Biochemist: A phenylalanine on one of the target's strands lies at the heart of this site, where a strand and a helix of the binder meet it. The target is a DUF6572 domain-containing protein from Paenibacillus, and the design is a 91-residue minibinder.

Target sequence: MENFLAITNLDLIDFISIHMPSNTTRLSIVDDLDWSDVESHLGLMQTKVYRYLDFVESGNMDEQYPKYSNRPIEITIYAEYPIPEIGMKLIKNLKDYALRENDISLVWLRHNDVEADT

Starting binder: GKLLVNVIETYTYGDYLEVIARQRMKIDLYSPEAKKIIERRLEKVKLVAKGQAEGILSVESEIILDYEKGEAEIIVKIIAKTPEALEAEAQ

Computed backbone of the complex, before any changes:
Amino acid sequence: MENFLAITNLDLIDFISIHMPSNTTRLSIVDDLDWSDVESHLGLMQTKVYRYLDFVESGNMDEQYPKYSNRPIEITIYAEYPIPEIGMKLIKNLKDYALRENDISLVWLRHNDVEADT
Amino acid sequence: GKLLVNVIETYTYGDYLEVIARQRMKIDLYSPEAKKIIERRLEKVKLVAKGQAEGILSVESEIILDYEKGEAEIIVKIIAKTPEALEAEAQ
């Protein structure tokens, strides 16, 4: 399988890193889709987030990437396009689930320089 | 299936940090679309790399083509100030 960065690649953790400003392990999702197909996009977003949560909860992250362990964990969605209200509602539900069930933070960031308050 | 994971490395030197993001991708380098595909991928790697730090001083990138293997390697290197250095400047 080719190693594509994107929310459509459900078999990939797009990036794992140490986010120095917050001293967290960051698991990045690159969301490069416009919202022309809202239902499909919501499904991809949910499934991608669940695959990331499983990567952590299964112990695979700690086993395979011990250098990136022993820090708070943050899943960060890098959104290229503005997220519609229904997408924001899904993110809020996923954020609550990730924090409550796994003690994992979920946030999103806008791709371009017009993103000021997310 | 086994998940694939791309790694971003971060190093510190005094008041500075270095962020290195790498992605290797299979691509038909003889396709007329290859350049556009590689360039779009580079922009995504830059986006994520820039997100790992604040106080960015430089962004450098390199693309390495391997025609024998049909691969492109994208490398983005960020130099930035450490959080501590940024805090000191704000005071």

How do they fit together?

Structural biologist: Every structure here is predicted, and each verdict on binding is computed from those models rather than measured. The binder's first strand pairs with the target's backbone at D11, I13 and I16. Its first helix crosses that phenylalanine, F15, and reaches the target's Y78 and H111.

Biochemist: What does L47I do, in the binder's first helix?

Structural biologist: Predicted affinity is about the same. Leucine rests against the target's Y78 and H111, while isoleucine keeps only H111, so leucine's touch on Y78 seems to be worth little. The starting design remains the running best.

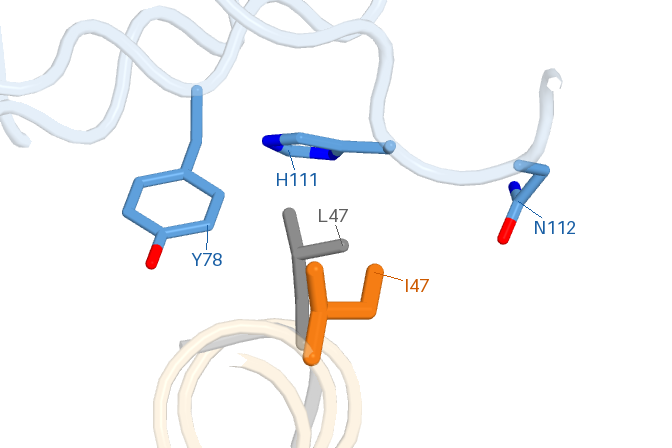
L47I beside target Y78 and H111, with the old side chain gray, the new one orange and target residues blue. The close-ups each come from a single predicted structure, whose polar contacts are dashed; the description keeps to bonds found in a majority of the models.

Biochemist: And Q23L, on the second strand?

Structural biologist: Computed binding goes up, and this mutant becomes the running best. Glutamine hydrogen-bonds to the backbone of target N3 and touches target L5. Leucine gives up the bond and stays against L5. A nonpolar side chain probably suits that neighbour better, since it costs less to take out of water than an amide.

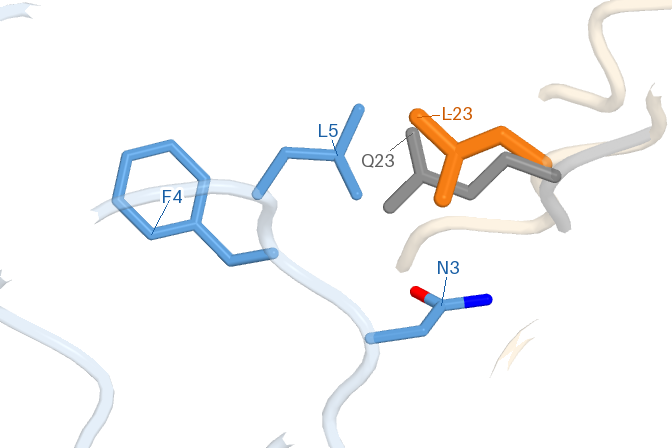
Q23L with target N3, F4 and L5.

Biochemist: With Q23L carried forward, what about V5I on the first strand?

Structural biologist: Predicted affinity is lower. Valine and isoleucine both nestle among the target's I13, I16, F55 and Y65, so the contacts alone don't explain the drop. This hydrophobic pocket may have little room for an extra carbon.

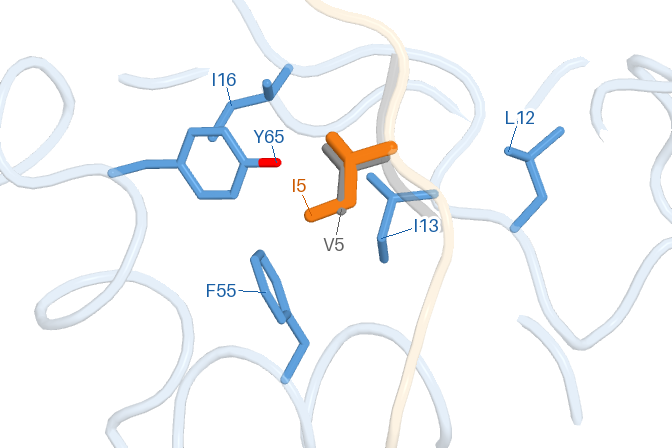
V5I among target I13, I16, F55 and Y65.

Biochemist: How does V5T compare with the running best?

Structural biologist: Computed binding goes down sharply. Threonine still meets target I13, I16 and Y65, but loses F55. It has nearly valine's shape with a hydroxyl in place of a methyl, so the likely cost is burying a polar group in a greasy pocket.

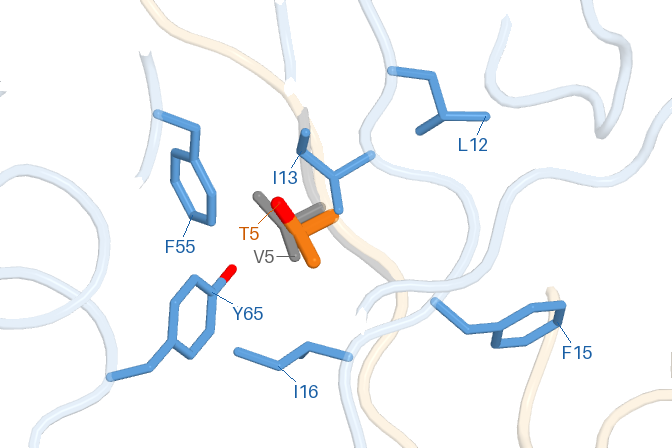
V5T with target I13, I16, F55 and Y65.

Biochemist: And V5Y?

Structural biologist: Predicted affinity is far lower. Tyrosine touches and hydrogen-bonds to target Y65, but loses I13, I16 and F55. Further along the strand, binder V7 and I8 lose their hold on target Y68. I infer that the ring cannot fit the pocket and disturbs the strand around it. Valine stays.

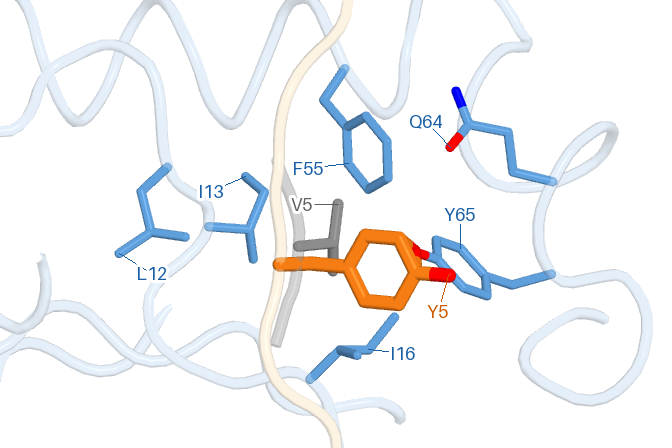
V5Y alongside target I13, I16, F55 and Y65.

Biochemist: What happens with Q52Y, at the end of the first helix?

Structural biologist: Computed binding goes down a long way. Glutamine hydrogen-bonds to the target's S17 and Y78. With tyrosine, the prediction settles on no reliable arrangement, so I cannot describe new contacts. The rigid ring may be too bulky here, but that is a guess.

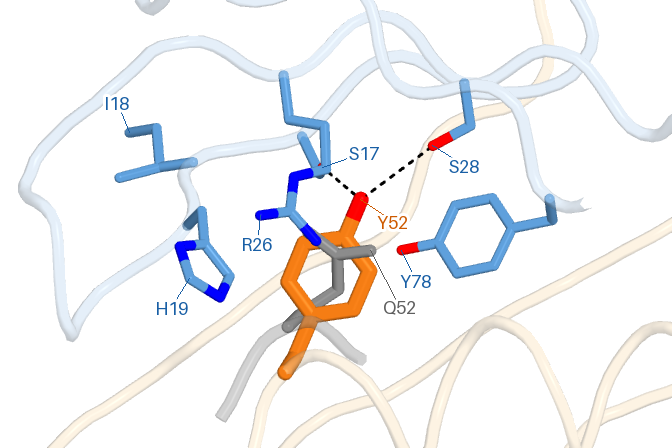
Q52Y with target S17, H19, R26 and Y78.

Biochemist: What about E9Q, on the first strand?

Structural biologist: There is no real change in predicted affinity. Either side chain only grazes target Y68, so the charge appears unimportant. Binder N6 gains a hydrogen bond to target N3 without evident benefit, and the substitution is not kept.

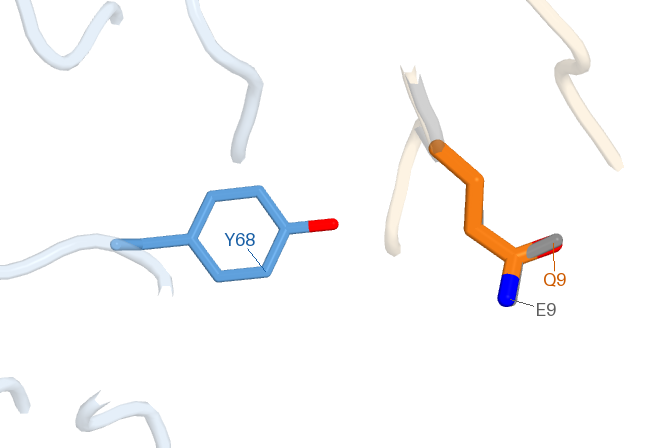
E9Q near target Y68.

Biochemist: Back in the first helix, how does L47V fare?

Structural biologist: Computed binding holds level. Like isoleucine, valine keeps target H111 and lets go of Y78. These aliphatic side chains look interchangeable here, in contrast to their behaviour at binder position 5.

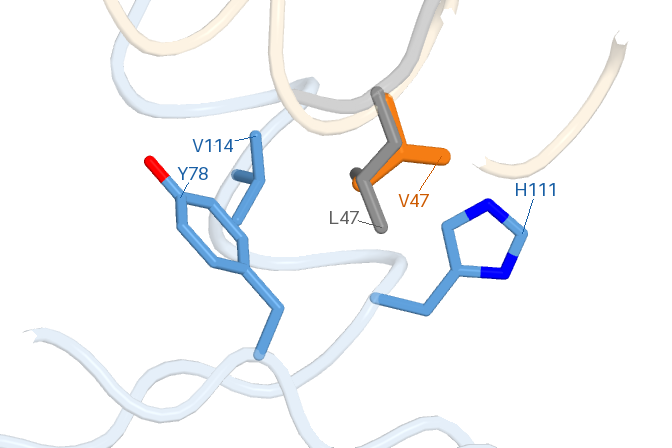
L47V with target Y78, H111 and V114.

Biochemist: And K2Q, near the binder's amino terminus?

Structural biologist: Predicted affinity hardly moves. Lysine just brushes target D11, and glutamine just brushes target Q64. Removing a positive charge near an aspartate could matter, but this pair is probably too loosely associated to contribute.

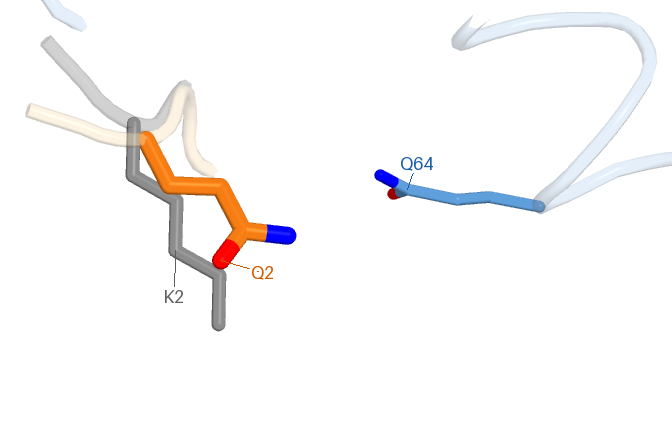
K2Q near target Q64.

Biochemist: What does P83L do in the second helix?

Structural biologist: Computed binding goes down. Proline lies against the target's M20 and P21, whereas leucine retains only P21. The compact ring may fit that surface better, though replacing proline can also alter the local backbone.

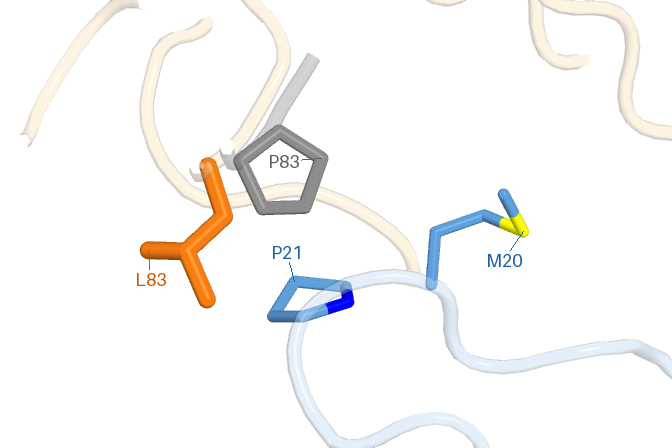
P83L beside target M20 and P21.

Biochemist: How about R41F, in the first helix?

Structural biologist: Predicted affinity is essentially unchanged. Arginine touches target F4, and phenylalanine reaches both F4 and L5. Binder K44 also gains contact with L5, while binder Q52 no longer leans on target S17. Added contacts need not add up to a gain, and the running best still carries only Q23L.

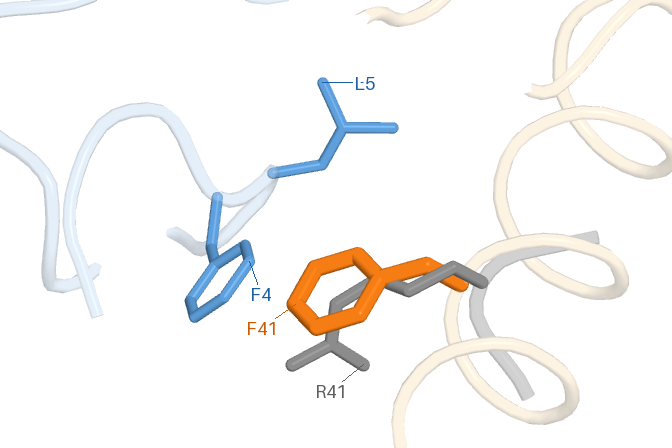
R41F with target F4 and L5.

Biochemist: And L47F, further along that helix?

Structural biologist: Predicted affinity is higher, making this the new running best. Phenylalanine keeps leucine's partners, target Y78 and H111, and extends to A79, E80 and R110. Elsewhere, binder L4 picks up target N3 and L12. The broad ring plausibly covers a surface that leucine, isoleucine and valine are too small to span.

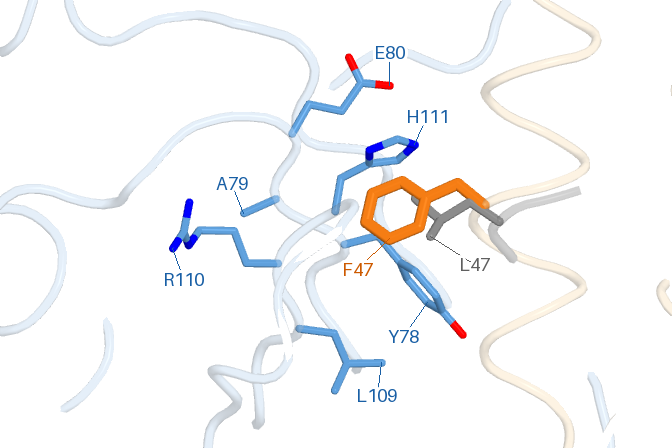
L47F with target Y78, A79, E80, R110 and H111.

Biochemist: On the Q23L/L47F background, what comes of A53V, in the loop after that helix?

Structural biologist: Computed binding stays about where it is. Alanine skims target P21, while valine settles against M20, and binder Q52 gains a backbone hydrogen bond to that methionine. However, binder L4, N6 and K44 lose contacts near the target's amino terminus, so gains and losses may cancel. Alanine stays.

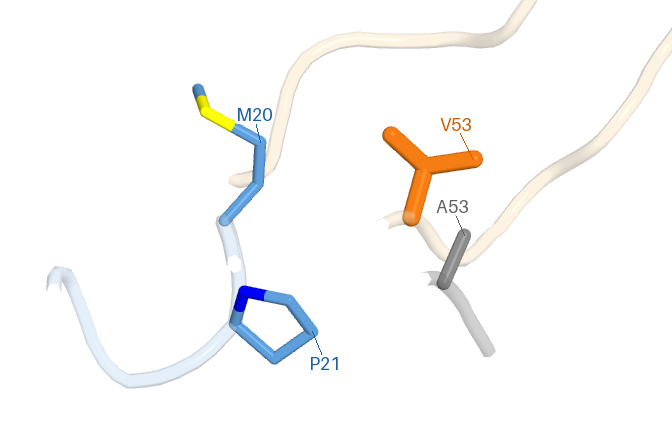
A53V beside target M20 and P21.

Biochemist: What about R41Q, in the first helix?

Structural biologist: Computed binding goes up. Where arginine meets only target F4, glutamine also touches L5 and hydrogen-bonds to its backbone. Binder M25, I27 and I37 now gather around F4 too. Phenylalanine at this position reaches L5 without a gain, albeit on an earlier background, so the hydrogen bond and the enclosure of F4 are the likelier causes. The running best is now Q23L/R41Q/L47F.

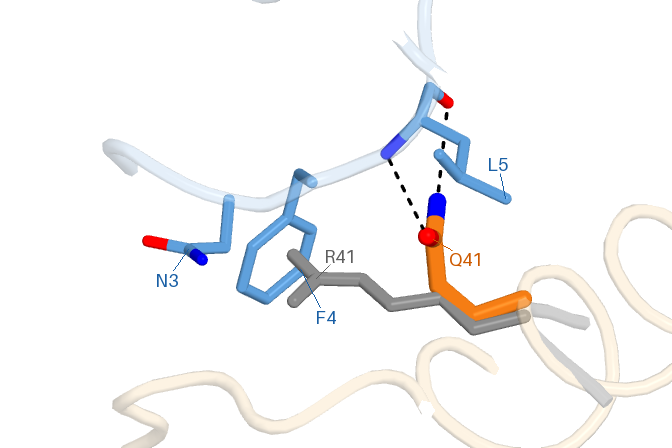
R41Q with target N3, F4 and L5.

Biochemist: From there, what does F47R do?

Structural biologist: Predicted affinity is much the same. Arginine still lies along target Y78 and H111, and trades the ring's other contacts for hydrogen bonds to the backbone of A79, L109 and R110. Binder V48 loses its backbone bond to Y78. Reach seems to matter more here than aromaticity, though phenylalanine is retained.

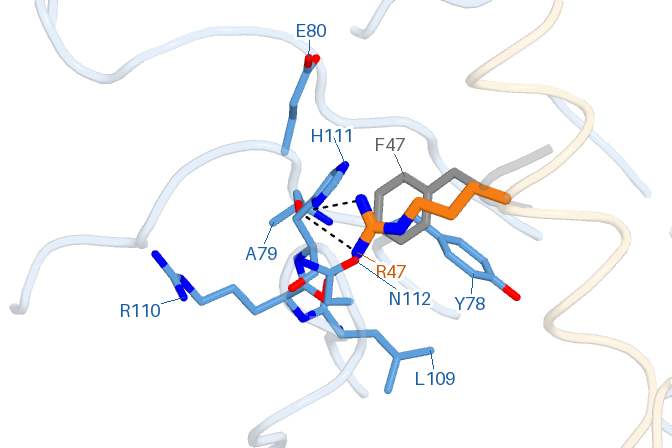
F47R with target Y78, A79, L109, R110 and H111.

Biochemist: And I27V, in the loop after the second strand?

Structural biologist: It leaves computed binding about level. Isoleucine touches target F4, while the shorter valine has no lasting contact with the target. That part of the cluster around F4 appears dispensable, and the running best is unchanged.

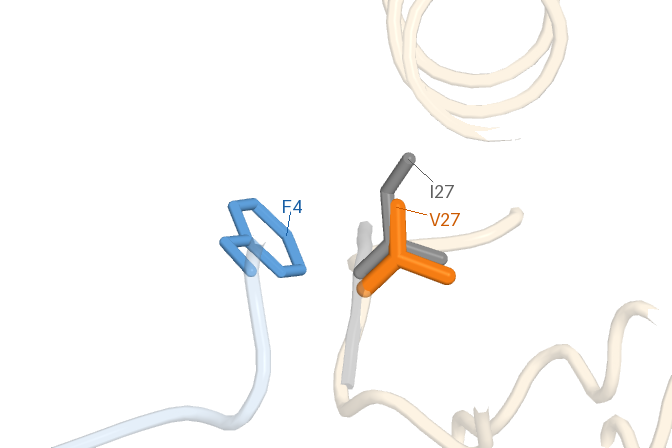
I27V near target F4.

Biochemist: How does V48Q fare in the first helix?

Structural biologist: Predicted affinity is lower for this mutant. Valine sits against target F15 and Y78. Glutamine keeps both, adds V30 and hydrogen-bonds to S28, but the backbone bond to Y78 goes, and neighbouring binder F47 loses target A79, E80 and R110. The longer, polar side chain may make its own contacts at its neighbour's expense.

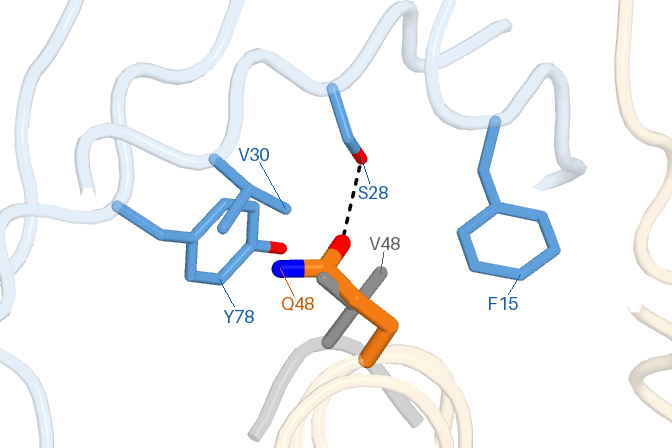
V48Q among target F15, S28, V30 and Y78.

Biochemist: What about K2F, back at the amino terminus?

Structural biologist: Computed binding shows no appreciable shift. Phenylalanine, like lysine, scarcely reaches target D11. Together with K2Q, this suggests the position lies outside the working interface.

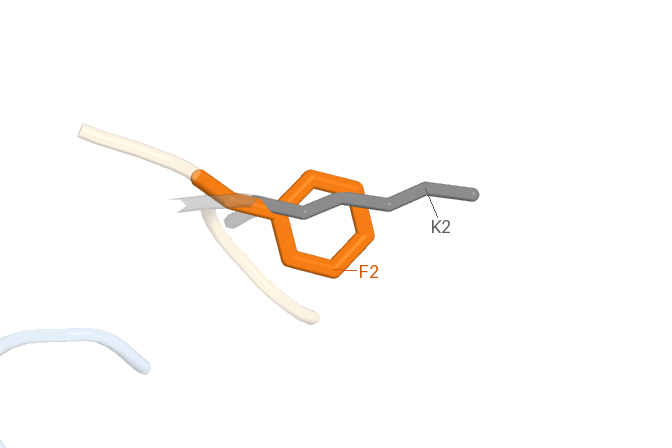
K2F, with no target residue close enough to be drawn.

Biochemist: And Q52M, at the end of the first helix?

Structural biologist: Predicted affinity is comparable, so glutamine stays. Methionine gives up the hydrogen bonds to target S17 and Y78 and lies against S17 and H19 instead. Those bonds thus look replaceable. Given the result with tyrosine, a slim, flexible side chain may be what counts.

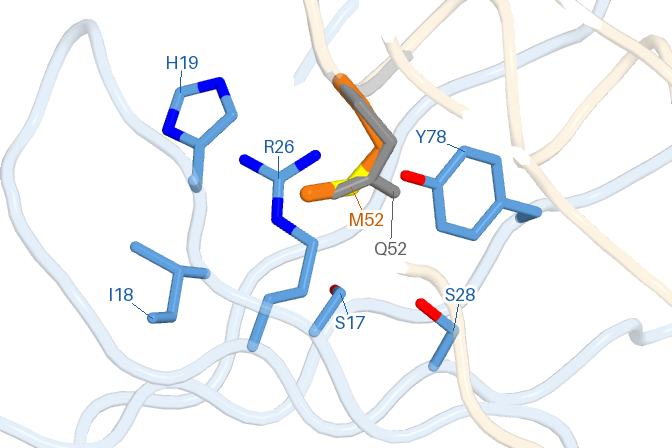
Q52M with target S17, H19 and Y78.

Biochemist: Which design comes out best overall?

Structural biologist: Q23L/R41Q/L47F, whose predicted affinity is far higher than the starting design's and whose interface is modelled with confidence.

Final binder: GKLLVNVIETYTYGDYLEVIARLRMKIDLYSPEAKKIIERQLEKVKFVAKGQAEGILSVESEIILDYEKGEAEIIVKIIAKTPEALEAEAQ

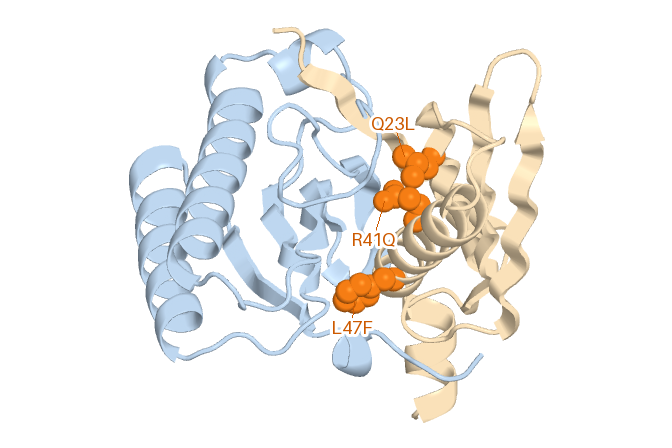
The final complex, with the target pale blue, the binder pale orange and the Q23L/R41Q/L47F side chains as orange spheres.

Biochemist: So what does this target want from a binder?

Structural biologist: The predictions favor a strand paired with the target's backbone from D11 to I16, with valine at binder position 5 filling the pocket of target I13, I16, F55 and Y65. On the binder's helix, they favor a compact valine at 48 over target F15 and Y78, and a far-reaching phenylalanine or arginine at 47. Around target F4 and L5, they prefer a nonpolar leucine at binder position 23 and, at 41, a glutamine that can bond to the backbone. Binder position 52 accepts flexible glutamine or methionine, while 2, 9, 27 and 53 are indifferent to the substitutions tried.

For computed binding, the things to avoid in the binder are extra bulk or polarity at 5, a long polar side chain at 48, a ring like tyrosine's at 52, and leucine in place of the proline at 83.